# Recognizing a helical surface on a DUF4351 protein

The target is a bacterial protein containing DUF4351, a domain of unknown function; the sequence used here may represent only one domain of the protein. Its binding site lies on helices and combines exposed leucines with charged side chains. The binder is a 94-residue miniprotein.

Target sequence: MELEEMLGRKRQEEGRVQGRQEGRVELLTKLLRLKFGALDAETERRVQGADEVELDRWAERVLTAERLADVFA

Starting binder: SEEELEEENEEIYNKIKELAREFFEELRELEDEYEDDPEEFYKKFVELVKKYFEKGKKLIENKKLSPKVKKAVYNYKLILNAYYDYEKEEFLNQ

Predicted starting complex, target first:
Amino acid sequence: MELEEMLGRKRQEEGRVQGRQEGRVELLTKLLRLKFGALDAETERRVQGADEVELDRWAERVLTAERLADVFA
Amino acid sequence: SEEELEEENEEIYNKIKELAREFFEELRELEDEYEDDPEEFYKKFVELVKKYFEKGKKLIENKKLSPKVKKAVYNYKLILNAYYDYEKEEFLNQ
């Protein structure tokens, strides 16, 4: 396996992992805006900093949360 | 009776929460399984979303829903639609 192919596979793998986390941020942000309206910068930053598992758990809570704070509790 | 309707709606509410949890679990499994095959991932993802829309539909079919459960059903559909739209856009824009 040539070095160029190895580096290409590594970059592709890293892009897929980052892309999934970024997609989950976009999805959760959309859900929160649809349900609770505009988000402050602190909330957006908190969402952007979370991993995929945490983002999925928060998205699940959107189902039942009465207030924005209930999503993150 | 009113008591039976309330109990049935509480069961539906809890089952909708379970369906959402199961959807996210299956989505993660699908992403892991088809990590290197985005075309097959998308085909399986569309099947997954359709499956969970159908599960939600069957759960509430011919049921009188309380306002709380109607809201939960709305939010459940909101979640599925948001994920479907996102993945469709990502696949088409590859």

All structures and all changes in binding described here come from computation, not experiment.

On the target, L27, L31, L34 and L63 provide nonpolar surface, bordered by the basic R16, R20, R24, K30 and K35 and the acidic E26, D56 and E60. Helix 3 of the starting binder lies along the leucines. Its helix 1 runs past the target's A59, E60, L63 and T64 and, together with the loop that follows, forms salt bridges to the target's arginines and D56. Each step makes one or more substitutions in the running best and is compared with it.

## Around the target's L63

The first step is Y76W, in binder helix 3, and computed binding stays about level. Tyrosine only grazes the target's L63, and tryptophan does the same. The larger ring adds no useful contact, and the starting design remains the running best.

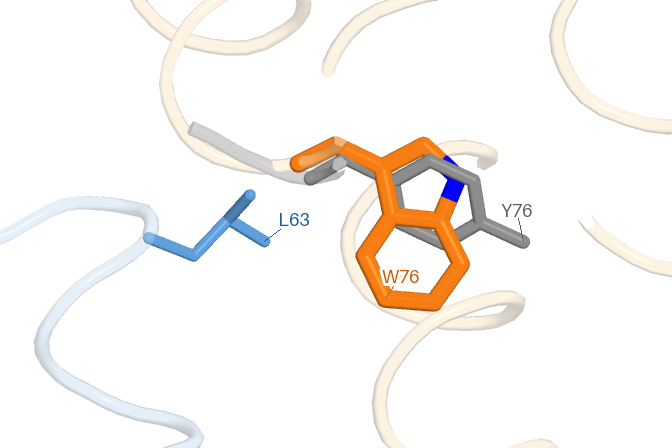
Y76W beside the target's L63, with the old side chain in gray, the new one in orange and target residues in blue. Dashes in these pictures mark polar contacts in a single prediction; the text goes by what most predictions agree on, which may be fewer bonds.

A20E, in helix 1, is expected to hurt badly. The original alanine sits at the edge of the target's L63, whereas the glutamate variant cannot be placed on the target with confidence, so its contacts are unknown. A plausible reading is that a longer, charged side chain fits poorly beside a leucine, where it would have to give up water without gaining a partner. The binder keeps A20.

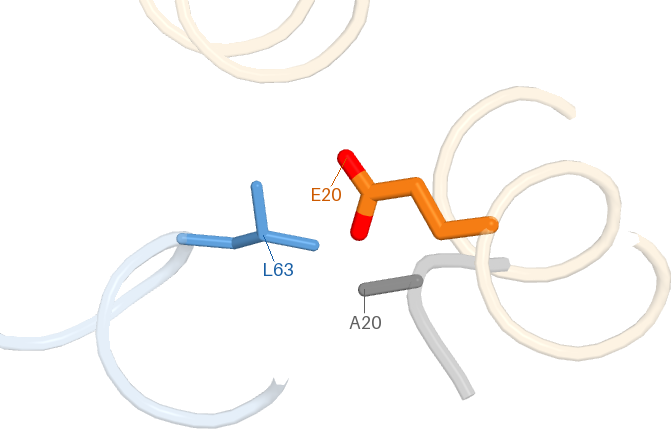
A20E and the target's L63.

With Y76F, computed binding goes up. Phenylalanine settles against the target's L63, which the tyrosine hardly reached. The two side chains differ only by a hydroxyl, and removing it probably lets the ring sit more comfortably against a nonpolar neighbor. Since tryptophan brought no gain here, fit seems to matter more than ring size. Y76F is carried forward into the running best.

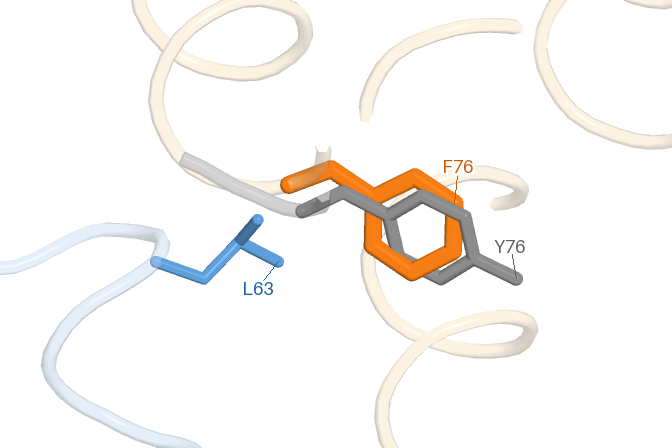
Y76F next to the target's L63.

K68R, in helix 3, makes little difference to predicted binding. Neither lysine nor arginine holds a lasting contact with the target, and the positive charge is the same in both. The substitution is not kept.

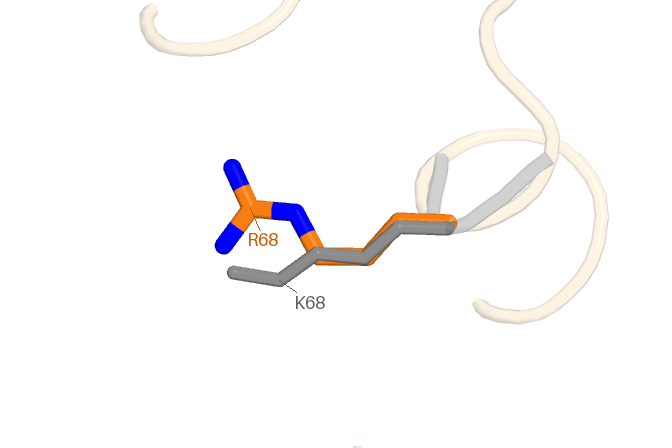
K68R, with no target residue near enough to be drawn.

## The charged rim and the leucine patch

The next step combines R28Q/A82G, and computed binding falls steeply. In the running best, R28 of helix 1 forms a salt bridge with the target's D56, and A82 of helix 3 rests on the target's L31. The variant yields no reliable model of the complex.

Either substitution could be responsible. Glutamine lacks the charge needed for a salt bridge, while glycine removes a packing methyl group and tends to destabilize helices. Their effects cannot be separated, and both are dropped.

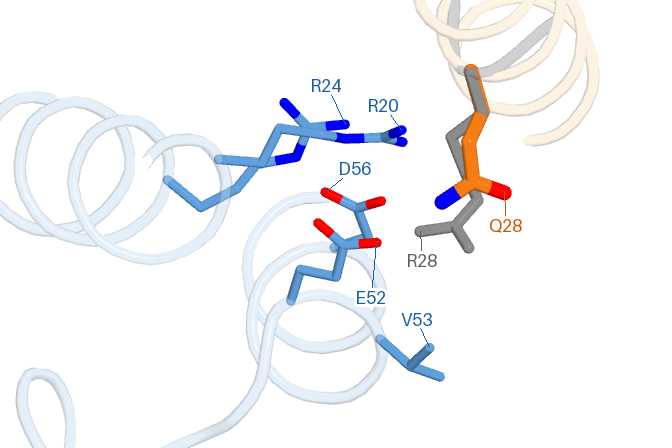
R28Q, with the variant laid onto the earlier design's pose, near the target's R20, R24, E52, V53 and D56.

R28L/I79L is also expected to hurt a great deal. The binder's L28 only brushes the target's R24, E52 and D56, so the salt bridge is gone. In helix 3, L79 keeps the isoleucine's contacts with the target's L31 and L63 and also reaches A59.

The contacts of helix 1 are rearranged too. The binder's Y13 gains a hydrogen bond to the backbone of target T64, and its A20 meets target E60. Meanwhile its I16 and K17 leave target L63, and its F24 leaves target E60. Trading an ion pair for a nonpolar side chain among charges is a likely cost, but this step cannot divide the loss between the two substitutions. Neither is kept.

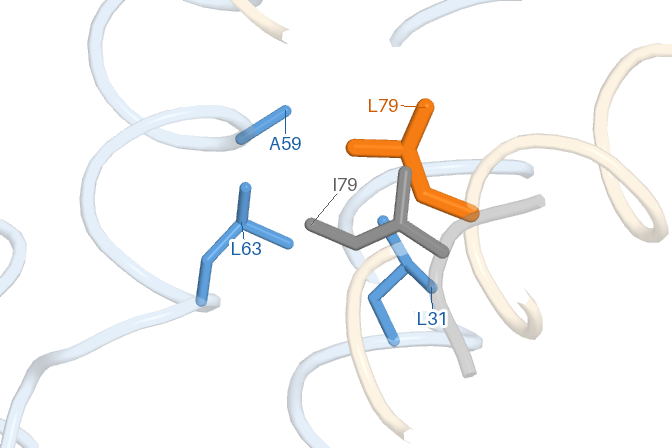
I79L among the target's L31, A59 and L63.

For E35D, in the loop after helix 1, computed binding is essentially unchanged. Glutamate lies against the target's R16 and forms a salt bridge with it. The shorter aspartate does both and pairs with the target's R20 as well. The added bridge brings no evident benefit, perhaps because exposed ion pairs compete with water. The running best retains E35.

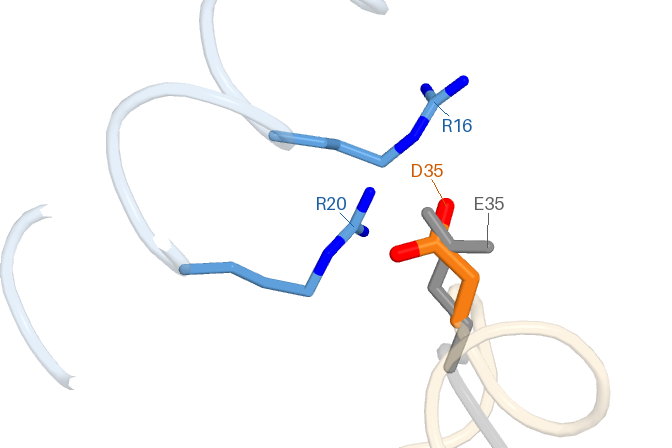
E35D with the target's R16 and R20.

## Between the target's L63 and K35

A72I, in helix 3, is expected to help. Alanine scarcely reaches the target's L63, while isoleucine packs against it. The branched hydrocarbon probably fills space that a single methyl group left open, covering more of the leucine.

The gain comes even though helix 1 gives up contacts: binder Y13 with target T64, binder I16 with target L63, and binder R21 with target E60. These appear to be worth less than the closer packing from helix 3. A72I joins Y76F in the running best.

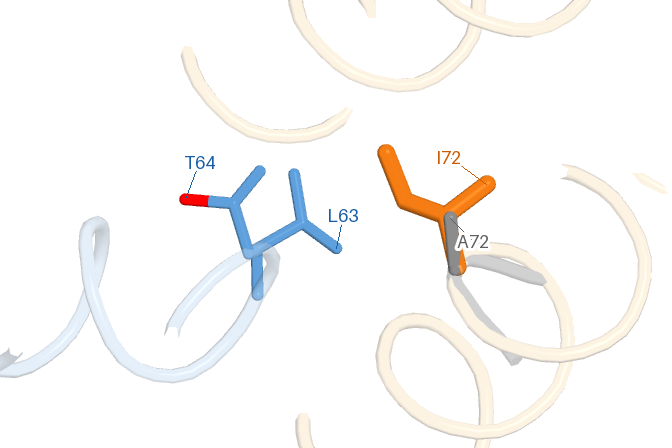
A72I beside the target's L63 and T64.

Predicted binding holds steady with I16L, in helix 1. Both isomers make only glancing contact with the target's L63. Elsewhere, the binder's R21 returns to the target's E60, and a salt bridge between binder D85 and target K30 disappears. With no net advantage, I16 stays.

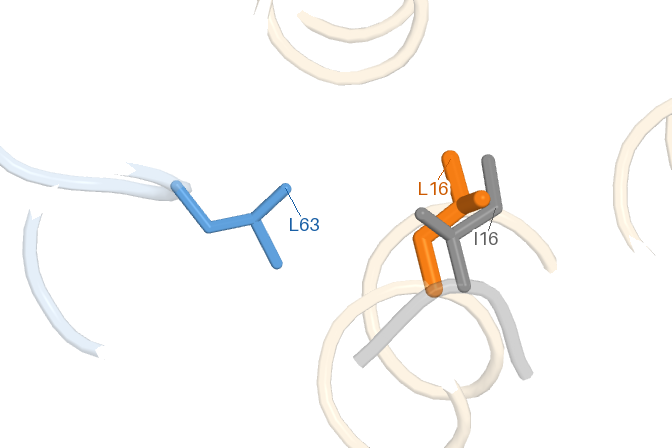
I16L near the target's L63.

N75P, in helix 3, sends computed binding sharply down. Asparagine lies against the target's K35 and L63 and donates a hydrogen bond to the backbone of L63. Of these contacts, proline keeps only the packing on L63. It also lacks the backbone NH that holds a helix together, so it may distort the helix that carries much of the interface.

Other contacts shift. The binder's I16, R21 and L78 gain packing on the target's L63, E60 and L31, respectively. Binder D32 loses its salt bridge to target R20, and binder E90 no longer sits close to the similarly charged target E26. The apparent gains do not make up for the proline, which is discarded.

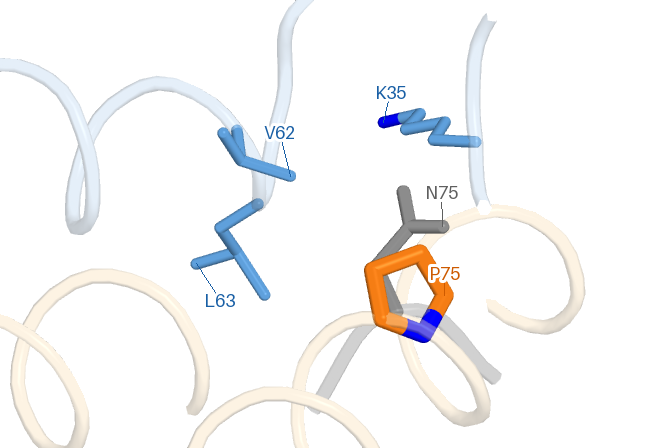
N75P with the target's K35, V62 and L63.

Under N75D/E90K, computed binding rises. The binder's D75 stays against the target's K35 and now forms a salt bridge with it, while giving up the asparagine's packing and hydrogen bond with L63. Farther along helix 3, E90 had placed a negative charge near the target's E26. K90 removes that likely repulsion, although it finds no steady partner of its own.

In addition, binder Y83 gains contact with target L31, binder K17 leaves target L63, and binder K71 comes close to target K35, another positive charge. Both substitutions plausibly improve the match of charges, but neither is tested alone, so the credit belongs to the pair. The result also suggests that the lost hydrogen bond does not by itself explain the cost of proline. N75D/E90K enters the running best.

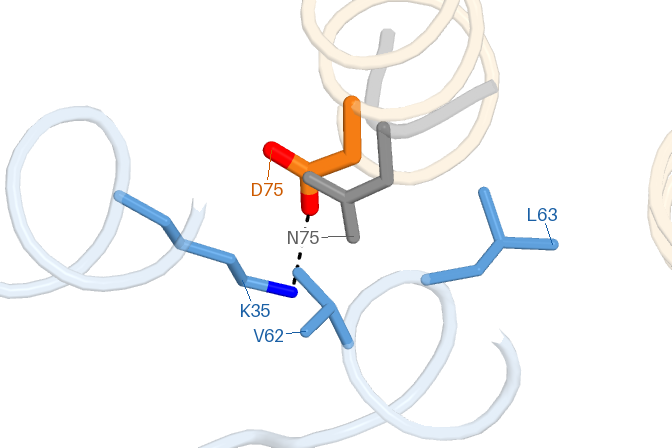
N75D with the target's K35, V62 and L63.

## The facing helices and their outer surfaces

I16L is tried again on this new background, and computed binding hardly moves. Leucine, like isoleucine, just skims the target's L63, and a regained contact between binder Y13 and target T64 makes no clear difference. Position 16 seems too peripheral for the branching of its side chain to matter, and isoleucine is retained.

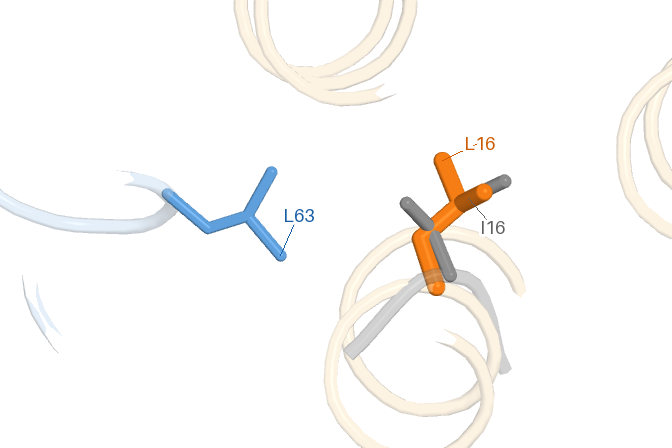
I16L and the target's L63.

On its own, I79L is expected to hurt. Both side chains pack against the target's L31 and L63, and the variant even adds the contact between binder Y13 and target T64, so the contacts do not explain the loss. Isoleucine branches closer to the backbone than leucine does, and that shape may fit better between the two target leucines.

This substitution may therefore have contributed to the larger drop with R28L/I79L, although the background there was different. The running best keeps I79.

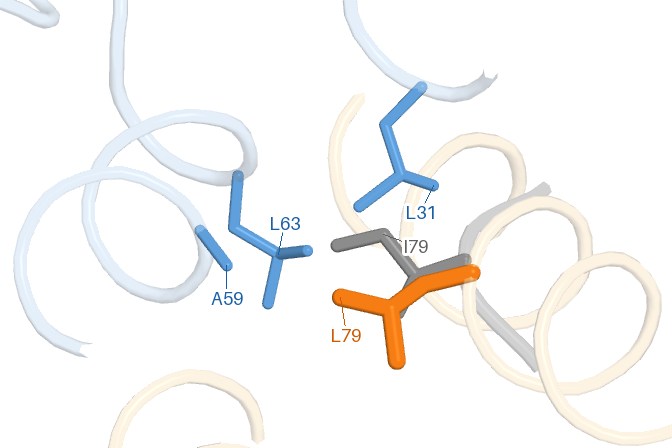
I79L against the target's L31, A59 and L63.

K77L, in helix 3, is expected neither to help nor to hurt. Although it follows F76 directly, the turn of the helix points it in another direction, and neither lysine nor leucine steadily touches the target. The added nonpolar surface has no target partner, and the substitution is left out.

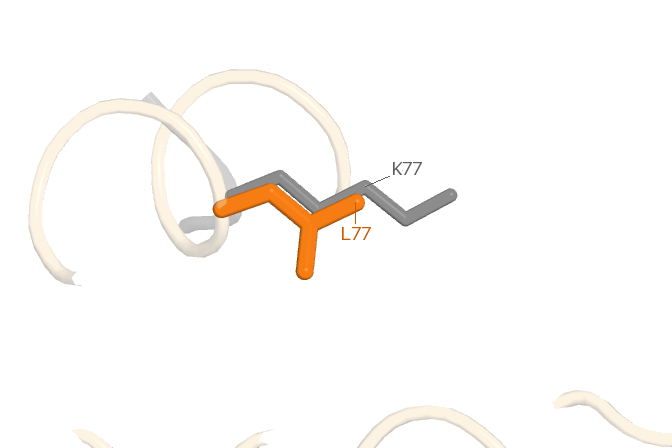
K77L, with no target residue within drawing range.

Computed binding is about the same after E11K, in helix 1. The charge is reversed, but neither side chain engages the target in a lasting way, which probably explains the indifference. E11 remains.

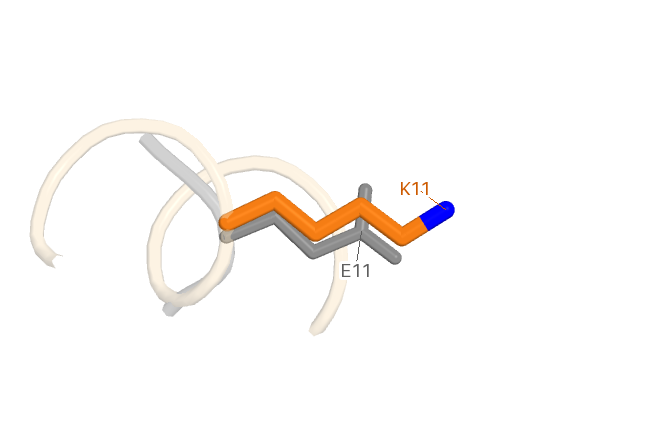
E11K, with no target residue close enough to show.

K68R, repeated on the current running best, again leaves predicted binding flat. As before, neither side chain has a steady target contact, and the lysine is kept.

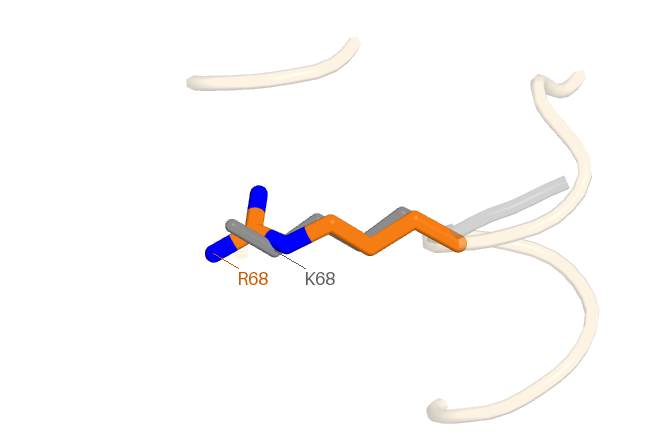
K68R, with no target residue nearby to draw.

## The assembled interface

The best design overall carries A72I/N75D/Y76F/E90K. Its computed binding is far better than that of the starting design, and its interface is predicted with confidence.

Final binder: SEEELEEENEEIYNKIKELAREFFEELRELEDEYEDDPEEFYKKFVELVKKYFEKGKKLIENKKLSPKVKKIVYDFKLILNAYYDYEKEKFLNQ

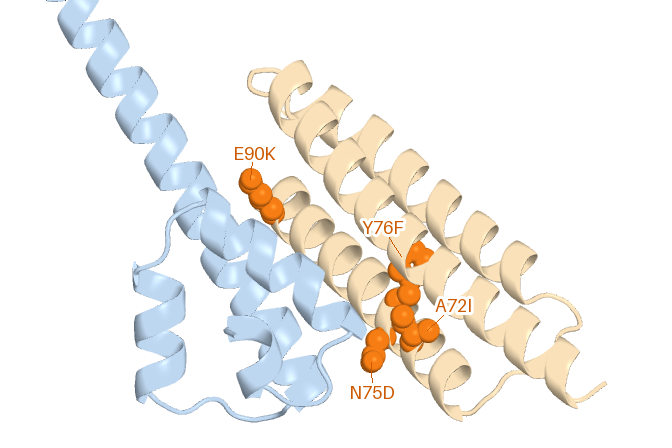
The whole final complex, with the target in pale blue, the binder in pale orange and the side chains that differ from the start as orange spheres.

## What this target asks of a binder

The predictions favor close nonpolar packing from binder helix 3. I72 and F76 cover the target's L63, and I79 spans its L31 and L63. Shape matters here: isoleucine is preferred to alanine at 72 and to leucine at 79, and phenylalanine to tyrosine or tryptophan at 76. The binder's L78, A82, Y83 and Y86 continue the contact surface across the target's L34, L31 and L27, while F24 of helix 1 covers the target's A59 and E60.

Around this patch, the models favor complementary charges. An aspartate at binder position 75 faces the target's K35 and is favored in combination with lysine replacing the acid at 90. The binder's E31 pairs with the target's R24, and either acid at binder position 35 suits the target's R16 and R20. Binder R28 pairs with target D56 at the start and with target E60 in the final model. It seems prudent to keep, though it was only ever replaced alongside another substitution.

The predictions argue against glutamate at binder position 20, proline at 75, and the combinations R28Q/A82G and R28L/I79L. The substitutions tried at binder positions 11, 16, 68 and 77, which touch the target lightly or not at all, offer no expected gain.